Scientist: The target is a bacterial acetaldehyde dehydrogenase, or one domain of it: MGEVRATPAALALLKEIVADHGPVLFHQSGGCCDGSAPMCYPQGEFRIGESDVQLGEIAGMPVYISGPQYAVWKHTDLIIDAIPGLGGGQFSLDNGRPMRFLTRSEICERP

The starting design is a 69-residue minibinder: QLYSKKVFRRVFKEAAKKHGLTKPKEYREGFRMIYKTYLMTQPTNVQNEKDLKKYMNRKVKRFLKMLKQ

Here is the predicted structure of the unmutated complex.
């Protein structure tokens, strides 16, 4: 089934964020363009909903996706990448940094 | 539990004053963004007014940092 992994750039950015803010989580919501990138929150600052699905972890940090989005992505690997650019979502922890998180997808052909 | 908008605004006002968020346009935008985020994320580490004050101080400081980007 769909899995989650991270690029070296995303792992480097995540390491910096964890050093600054402690343990985090990622949440990928569906819906609009603003929801296409994952949000990065400190653990405790985002309530995981009953319909949210944990896809896995990157560097020990949990990655969640909304239930409706999971239905779309369950045959797809989710790749958390990082690219240069201004800001993440409003209070996402990558906001204001020179790098930002980006979700990429890859069709899962192994299972 | 979510606090009412009235309680949230009172605690926001205190945090904004404490951290120097005083320009009217920035104050209004800060409240709008922080309150929207509060409703959307429903933080599990906010269970009483002491927690709400801590939350608000963190968010106001973060907002001010974002303004200086």
């Amino acid at each position: 089934m769909g899995e989650v992994r991270a690029t070296p750039a995303a792992l480097a950015l995540l390491k910096e964020i964890v050093a600054d803010h402690g343990p985090v989580l990622f949440h990928q919501s569906g819906g609009c363009c603003d929801g296409s990138a994952p949000m990065c929150y400190p653990q405790g600052e985002f309530r995981i909903g009953e319909s949210d699905v944990q896809l896995g972890e990157i560097a020990g940090m949990p990655v969640y996706i909304s239930g409706p989005q999971y239905a779309v992505w369950k045959h797809t690997d989710l790749i958390i990448d990082a690219i240069p650019g201004l800001g993440g979502g409003q209070f996402s922890l990558d906001n204001g940094r020179p790098m930002r998180f980006l979700t990429r997808s890859e069709i899962c052909e192994r299972p | 539990q979510l606090y009412s908008k009235k309680v949230f605004r009172r605690v926001f006002k205190e945090a904004a004053k404490k951290h120097g968020l005083t320009k009217p346009k920035e104050y209004r935008e800060g409240f709008r963004m922080i309150y929207k985020t509060y409703l959307m994320t429903q933080p599990t580490n906010v269970q009483n007014e002491k927690d709400l004050k801590k939350y608000m101080n963190r968010k106001v400081k973060r907002f001010l940092k974002m303004l200086k980007q």

How does it sit?

Colleague: None of these binders has been made or tested, so structures and binding outcomes alike are predictions. The binder's second and third helices gather Ile34, Thr37, Lys59, Arg62 and Met66 around the target's Phe91. Binder residues 41 to 45 follow a target loop, making backbone hydrogen bonds with its Gly44 and Arg47. The binder's Arg58 and Lys59 form salt bridges with the target's Glu45. This design is the parent sequence until a variant improves on it.

Scientist: Does predicted affinity go up or down with threonine 41 to tryptophan, proline 43 to alanine, threonine 44 to leucine and glutamine 69 to tyrosine?

Colleague: Down. The first three substitutions alter the stretch lying along target residues Gly44 to Arg47, while Gln69 only grazes the target's Gly96. The variant cannot be placed reliably, and no single substitution can be blamed.

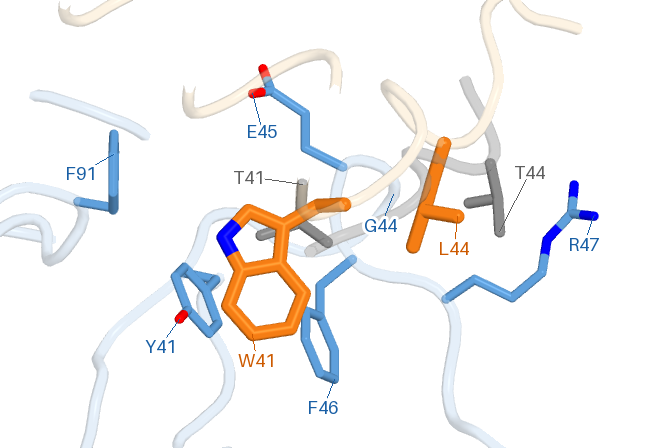
Threonine 41 to tryptophan and threonine 44 to leucine, with old side chains gray, new ones orange, and target residues including Tyr41 and Arg47 blue. Only one of the repeated predictions is pictured each time, with dashes for its possible hydrogen bonds; some don't hold up in repeat predictions, and the text doesn't count them.

Scientist: What is the expected outcome of methionine 33 to valine?

Colleague: Probably diminished binding. From the second helix, Met33 rests against the target's Gln90. A shorter, branched valine may not reach it and tends to suit helices less well.

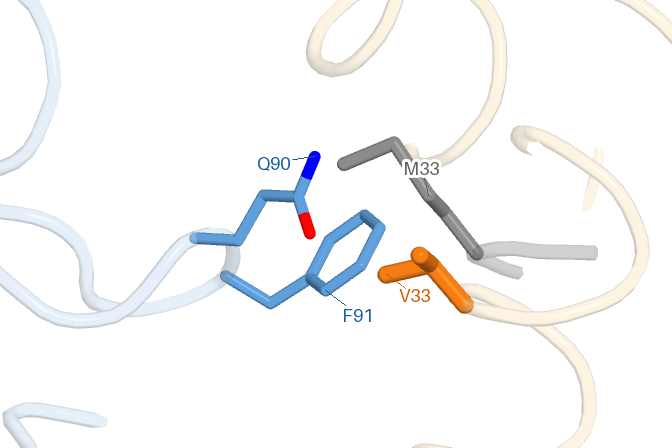
Methionine 33 to valine, with target Gln90 and Phe91.

Scientist: Will the target be bound less tightly after arginine 58 to methionine?

Colleague: Yes, less tightly, by prediction. This third-helix arginine pairs with the target's negative Glu45, and neutral methionine cannot supply that salt bridge, which likely explains the loss.

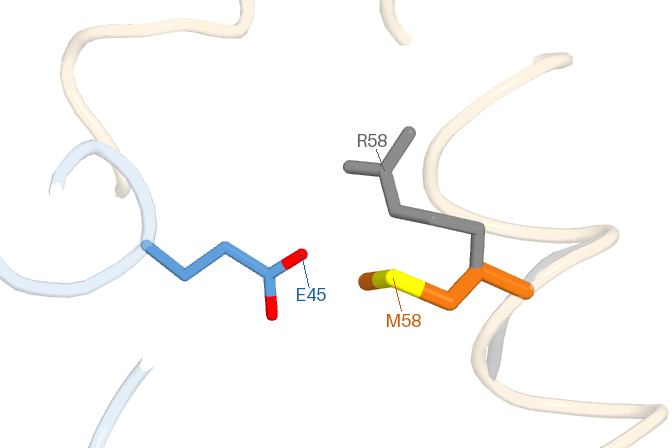
Arginine 58 to methionine, overlaid on the parent's pose beside target Glu45.

Scientist: True or false: proline 43 to glutamine would cost some binding.

Colleague: True, a loss is predicted. Pro43 sits in the binder's loop against the target's Glu45. Its ring restricts the backbone, so flexible glutamine may loosen the neighbouring hydrogen bonds.

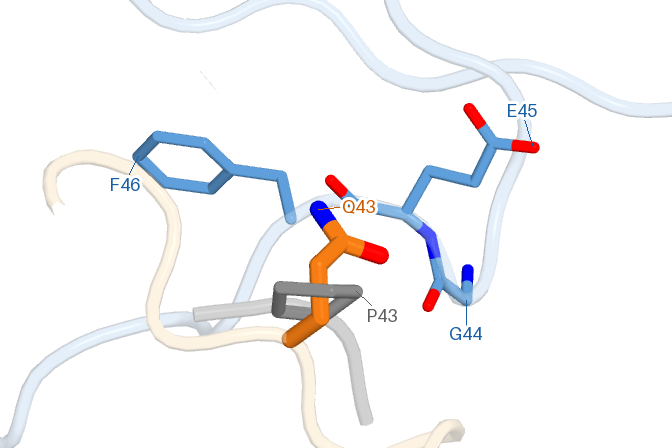
Proline 43 to glutamine, overlaid beside target Gly44, Glu45 and Phe46.

Scientist: What's the binding outcome of glutamine 42 to tyrosine?

Colleague: A predicted reduction. Gln42, in the same loop, leans on the target's Arg47. An aromatic ring can stack with arginine but may be too bulky here; the variant's placement is too uncertain to tell.

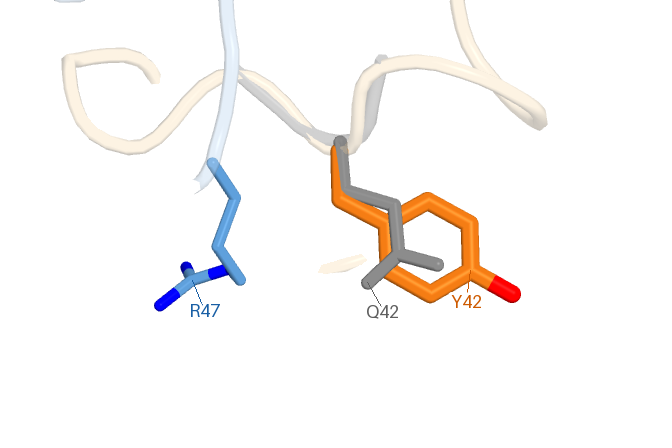
Glutamine 42 to tyrosine, overlaid beside target Arg47.

Scientist: Does threonine 41 to isoleucine make it bind better?

Colleague: No, it is expected to bind worse. Thr41 ends the second helix, touching the target's Tyr41 and Phe46 while its backbone bonds to the target's Arg47. Aromatic neighbours might welcome isoleucine, but its extra bulk could disturb that backbone pairing.

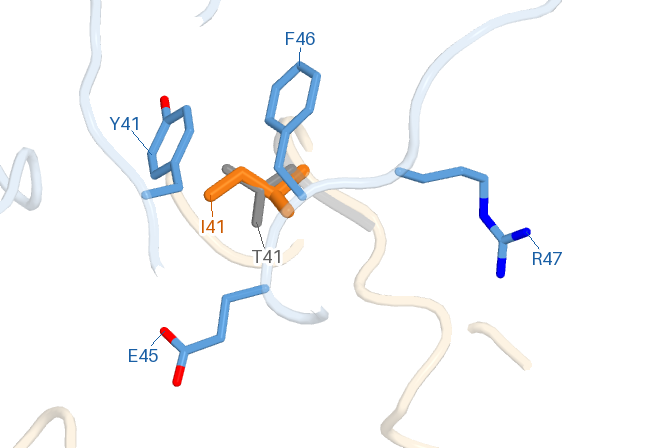
Threonine 41 to isoleucine, overlaid beside target Tyr41, Phe46 and Arg47.

Scientist: Which way does phenylalanine 63 to tryptophan push affinity?

Colleague: Neither direction, the prediction suggests. Phe63, on the third helix, just brushes the target's Phe91. The larger tryptophan settles against it without evident benefit, so the parent sequence stays.

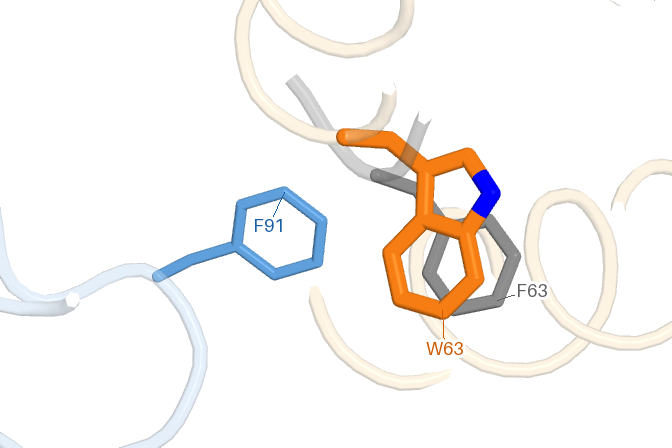
Phenylalanine 63 to tryptophan, with target Phe91.

Scientist: What should we expect from methionine 33 to glutamate, threonine 37 to methionine, arginine 58 to isoleucine and lysine 59 to leucine?

Colleague: Probably weaker binding, by prediction. Both salt bridges to the target's Glu45 are removed, and side chains touching its Gln90 and Phe91 change too. No dependable arrangement emerges, and the effects cannot be separated.

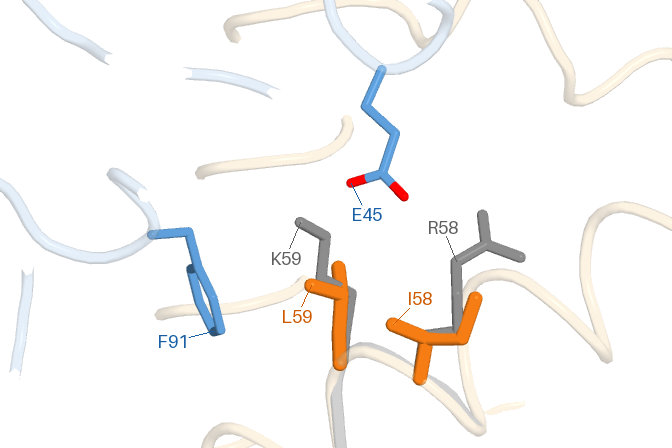
Lysine 59 to leucine and arginine 58 to isoleucine, overlaid beside target Glu45 and Phe91.

Scientist: Is the target held less tightly after asparagine 45 to valine?

Colleague: Yes, in the model. Asn45 lies against the target's Gly44, bonded backbone to backbone. Asparagine tolerates loop shapes that branched valine resists, so the substitution may distort this pairing.

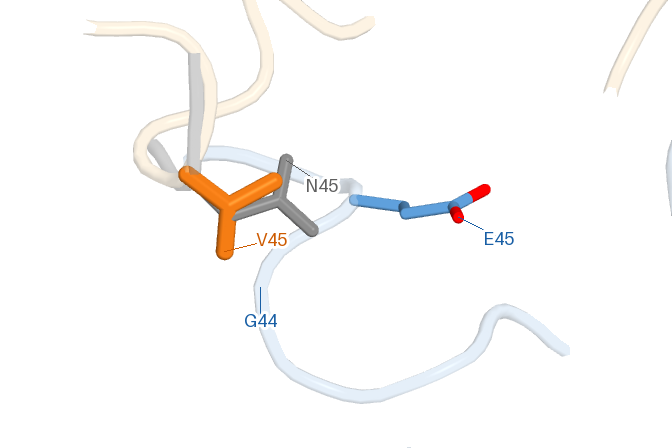
Asparagine 45 to valine, overlaid beside target Gly44 and Glu45.

Scientist: True or false: proline 43 to glutamate would weaken binding.

Colleague: True, as computed. It would put a negative charge near the target's Glu45, but neutral glutamine also does worse, so losing proline's rigidity is the simpler inference.

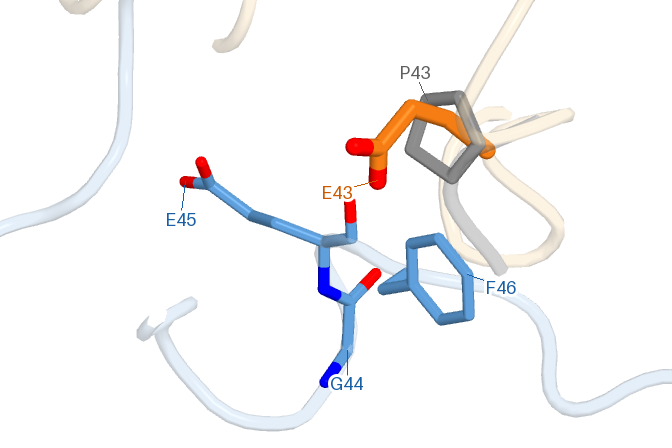
Proline 43 to glutamate, overlaid beside target Gly44, Glu45 and Phe46.

Scientist: What comes of lysine 59 to arginine?

Colleague: A reduction in modelled binding. From the third helix, Lys59 both pairs with the target's Glu45 and touches its Phe91. Arginine keeps the charge, so its broader tip may be what fits poorly.

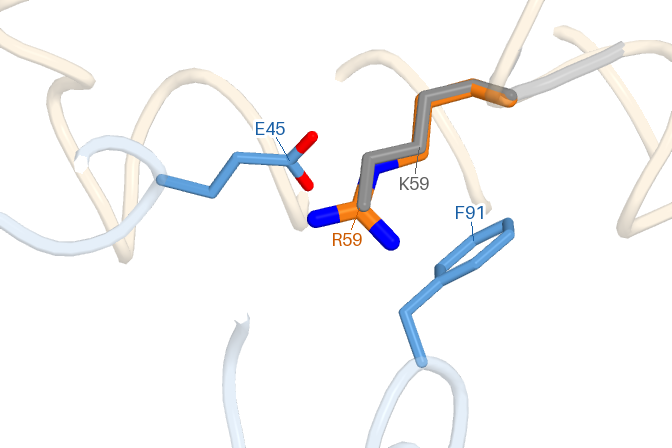
Lysine 59 to arginine, overlaid beside target Glu45 and Phe91.

Scientist: Does proline 43 to lysine improve binding?

Colleague: No, predicted binding is worse, although lysine could complement the target's Glu45. Neutral, negative and positive replacements all lose, which points to proline's shape.

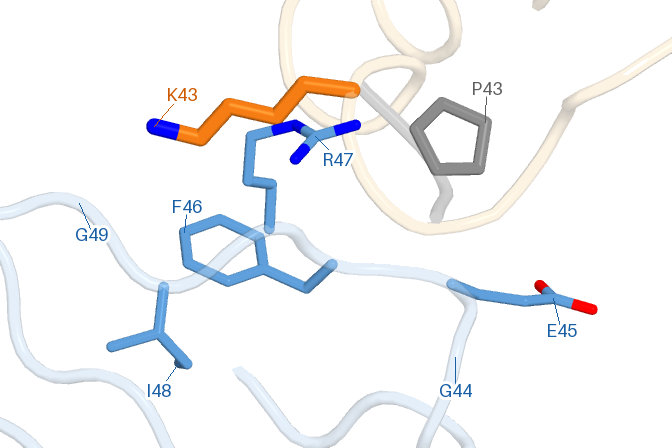
Proline 43 to lysine, overlaid beside target residues Gly44 to Gly49.

Scientist: Would you say methionine 40 to lysine moves affinity up or down?

Colleague: Up, by a large predicted margin, and this becomes the parent sequence. Met40, on the second helix, skims the target's Tyr41 and Phe46; lysine just as lightly skims its Met39 and Tyr41. Those contacts don't explain the gain.

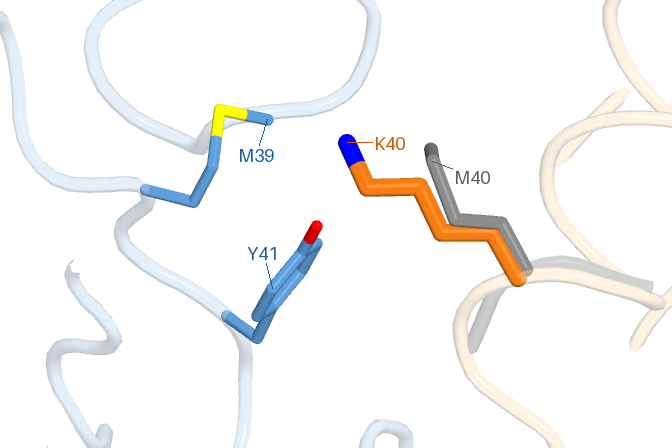
Methionine 40 to lysine, with target Met39 and Tyr41.

Scientist: What is expected from glutamate 29 to lysine?

Colleague: Probably unchanged binding. Neither side chain at this second-helix position keeps contact with the target, which may be why reversing the charge matters little. The substitution is not kept.

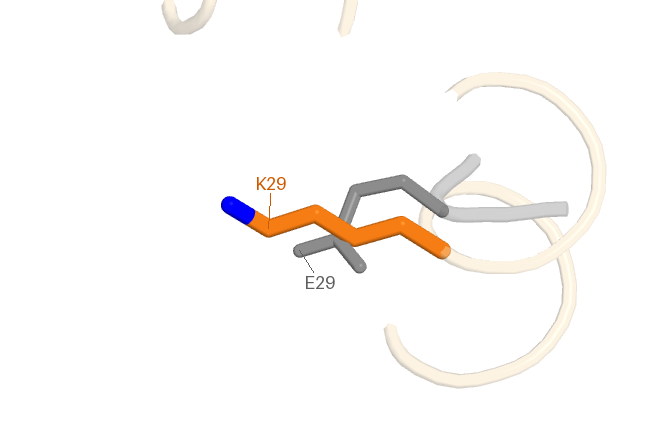
Glutamate 29 to lysine, with no target residue near enough to draw.

Scientist: Will binding be looser after isoleucine 34 to glutamine, glutamine 42 to aspartate, proline 43 to lysine and asparagine 45 to lysine?

Colleague: Yes, it is predicted to be far looser. The variant replaces a hydrophobic partner of the target's Phe91 and loop residues touching its Arg47, Glu45 and Gly44. Lysine 43 is unfavourable alone in the earlier parent, but its share here is unknown.

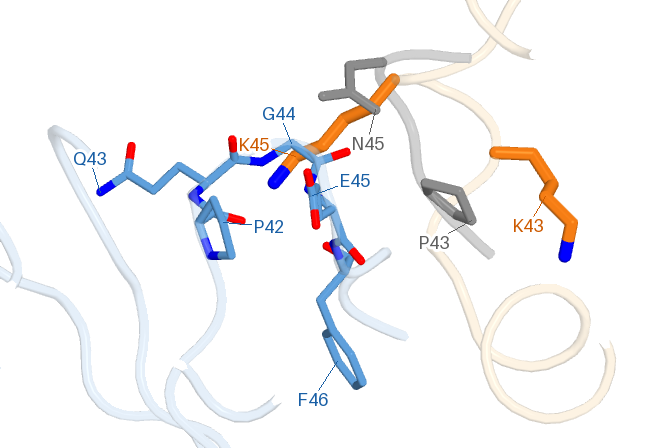
Asparagine 45 to lysine and proline 43 to lysine, overlaid beside target residues Pro42 to Phe46.

Scientist: True or false: glutamate 14 to arginine, glutamate 29 to lysine, arginine 58 to lysine and leucine 64 to lysine together would cost binding.

Colleague: False; predicted binding improves, and all four join the parent sequence. Lys58 keeps the salt bridge with the target's Glu45 and also lies against that residue. The other positions have no lasting target contact before or after. The closer fit or the added positive charge might help, but neither is isolated.

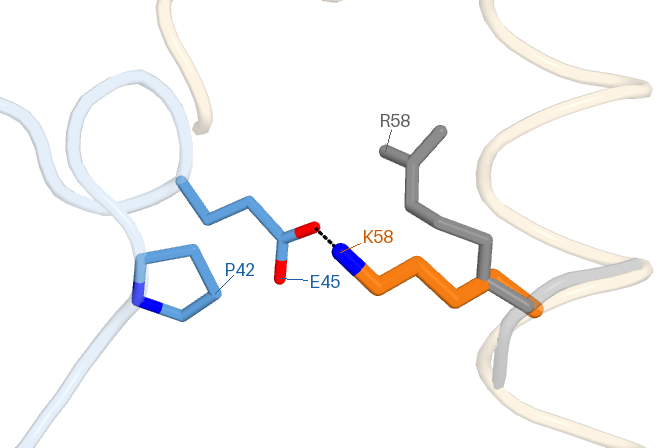
Arginine 58 to lysine, with target Pro42 and Glu45.

Scientist: What's the outcome of lysine 59 to methionine?

Colleague: A predicted improvement, and it is carried forward. Methionine gives up the salt bridge to the target's Glu45 but stays against its Phe91, where a flexible hydrophobic chain plausibly fits well.

The binder's Arg62 now pairs with Glu45 and its Tyr55 touches that residue, which may compensate. Meanwhile, Arg62 loses hydrogen bonds to the backbone of target Ser92 and Asn95, binder Lys58 retains only its salt bridge, and binder Lys65 nears the target's like-charged Arg97.

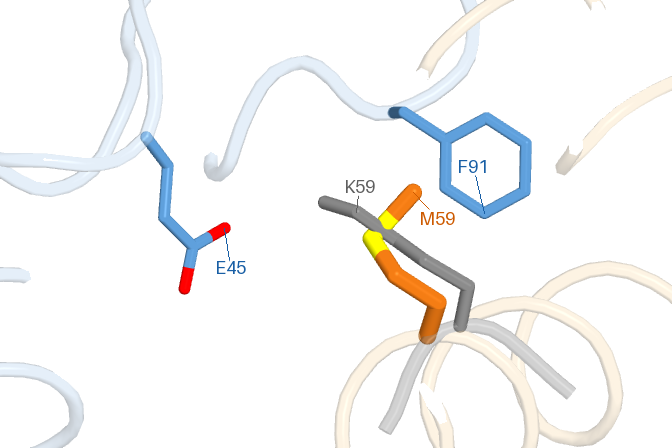
Lysine 59 to methionine, with target Glu45 and Phe91.

Scientist: Which design is best overall?

Colleague: That latest variant, predicted to bind far better than the start, with a confidently modelled interface: QLYSKKVFRRVFKRAAKKHGLTKPKEYRKGFRMIYKTYLKTQPTNVQNEKDLKKYMNKMVKRFKKMLKQ

It carries Arg14, Lys29, Lys40, Lys58, Met59 and Lys64.

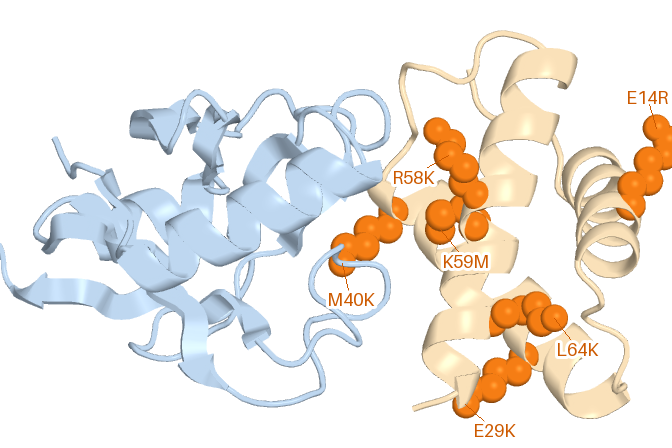
The final complex, with the target pale blue, the binder pale orange and side chains that differ from the start as orange spheres.

Scientist: So what does this target want from a binder?

Colleague: The predictions favor a largely hydrophobic cradle for the target's Phe91, built from binder Met33, Ile34, Thr37, Met59, Phe63 and Met66, with Arg62 alongside. They favor positive partners for the target's Glu45, here Lys58 and Arg62, and keeping Thr41, Gln42, Pro43, Thr44 and Asn45 as the stretch that pairs with the target's backbone. Lysine is strongly preferred to methionine at binder position 40, for reasons the contacts leave open.

On the binder, they argue against replacing Pro43, adding bulk at 41 or 42, putting valine at 33 or 45, removing the charge at 58, or using arginine at 59.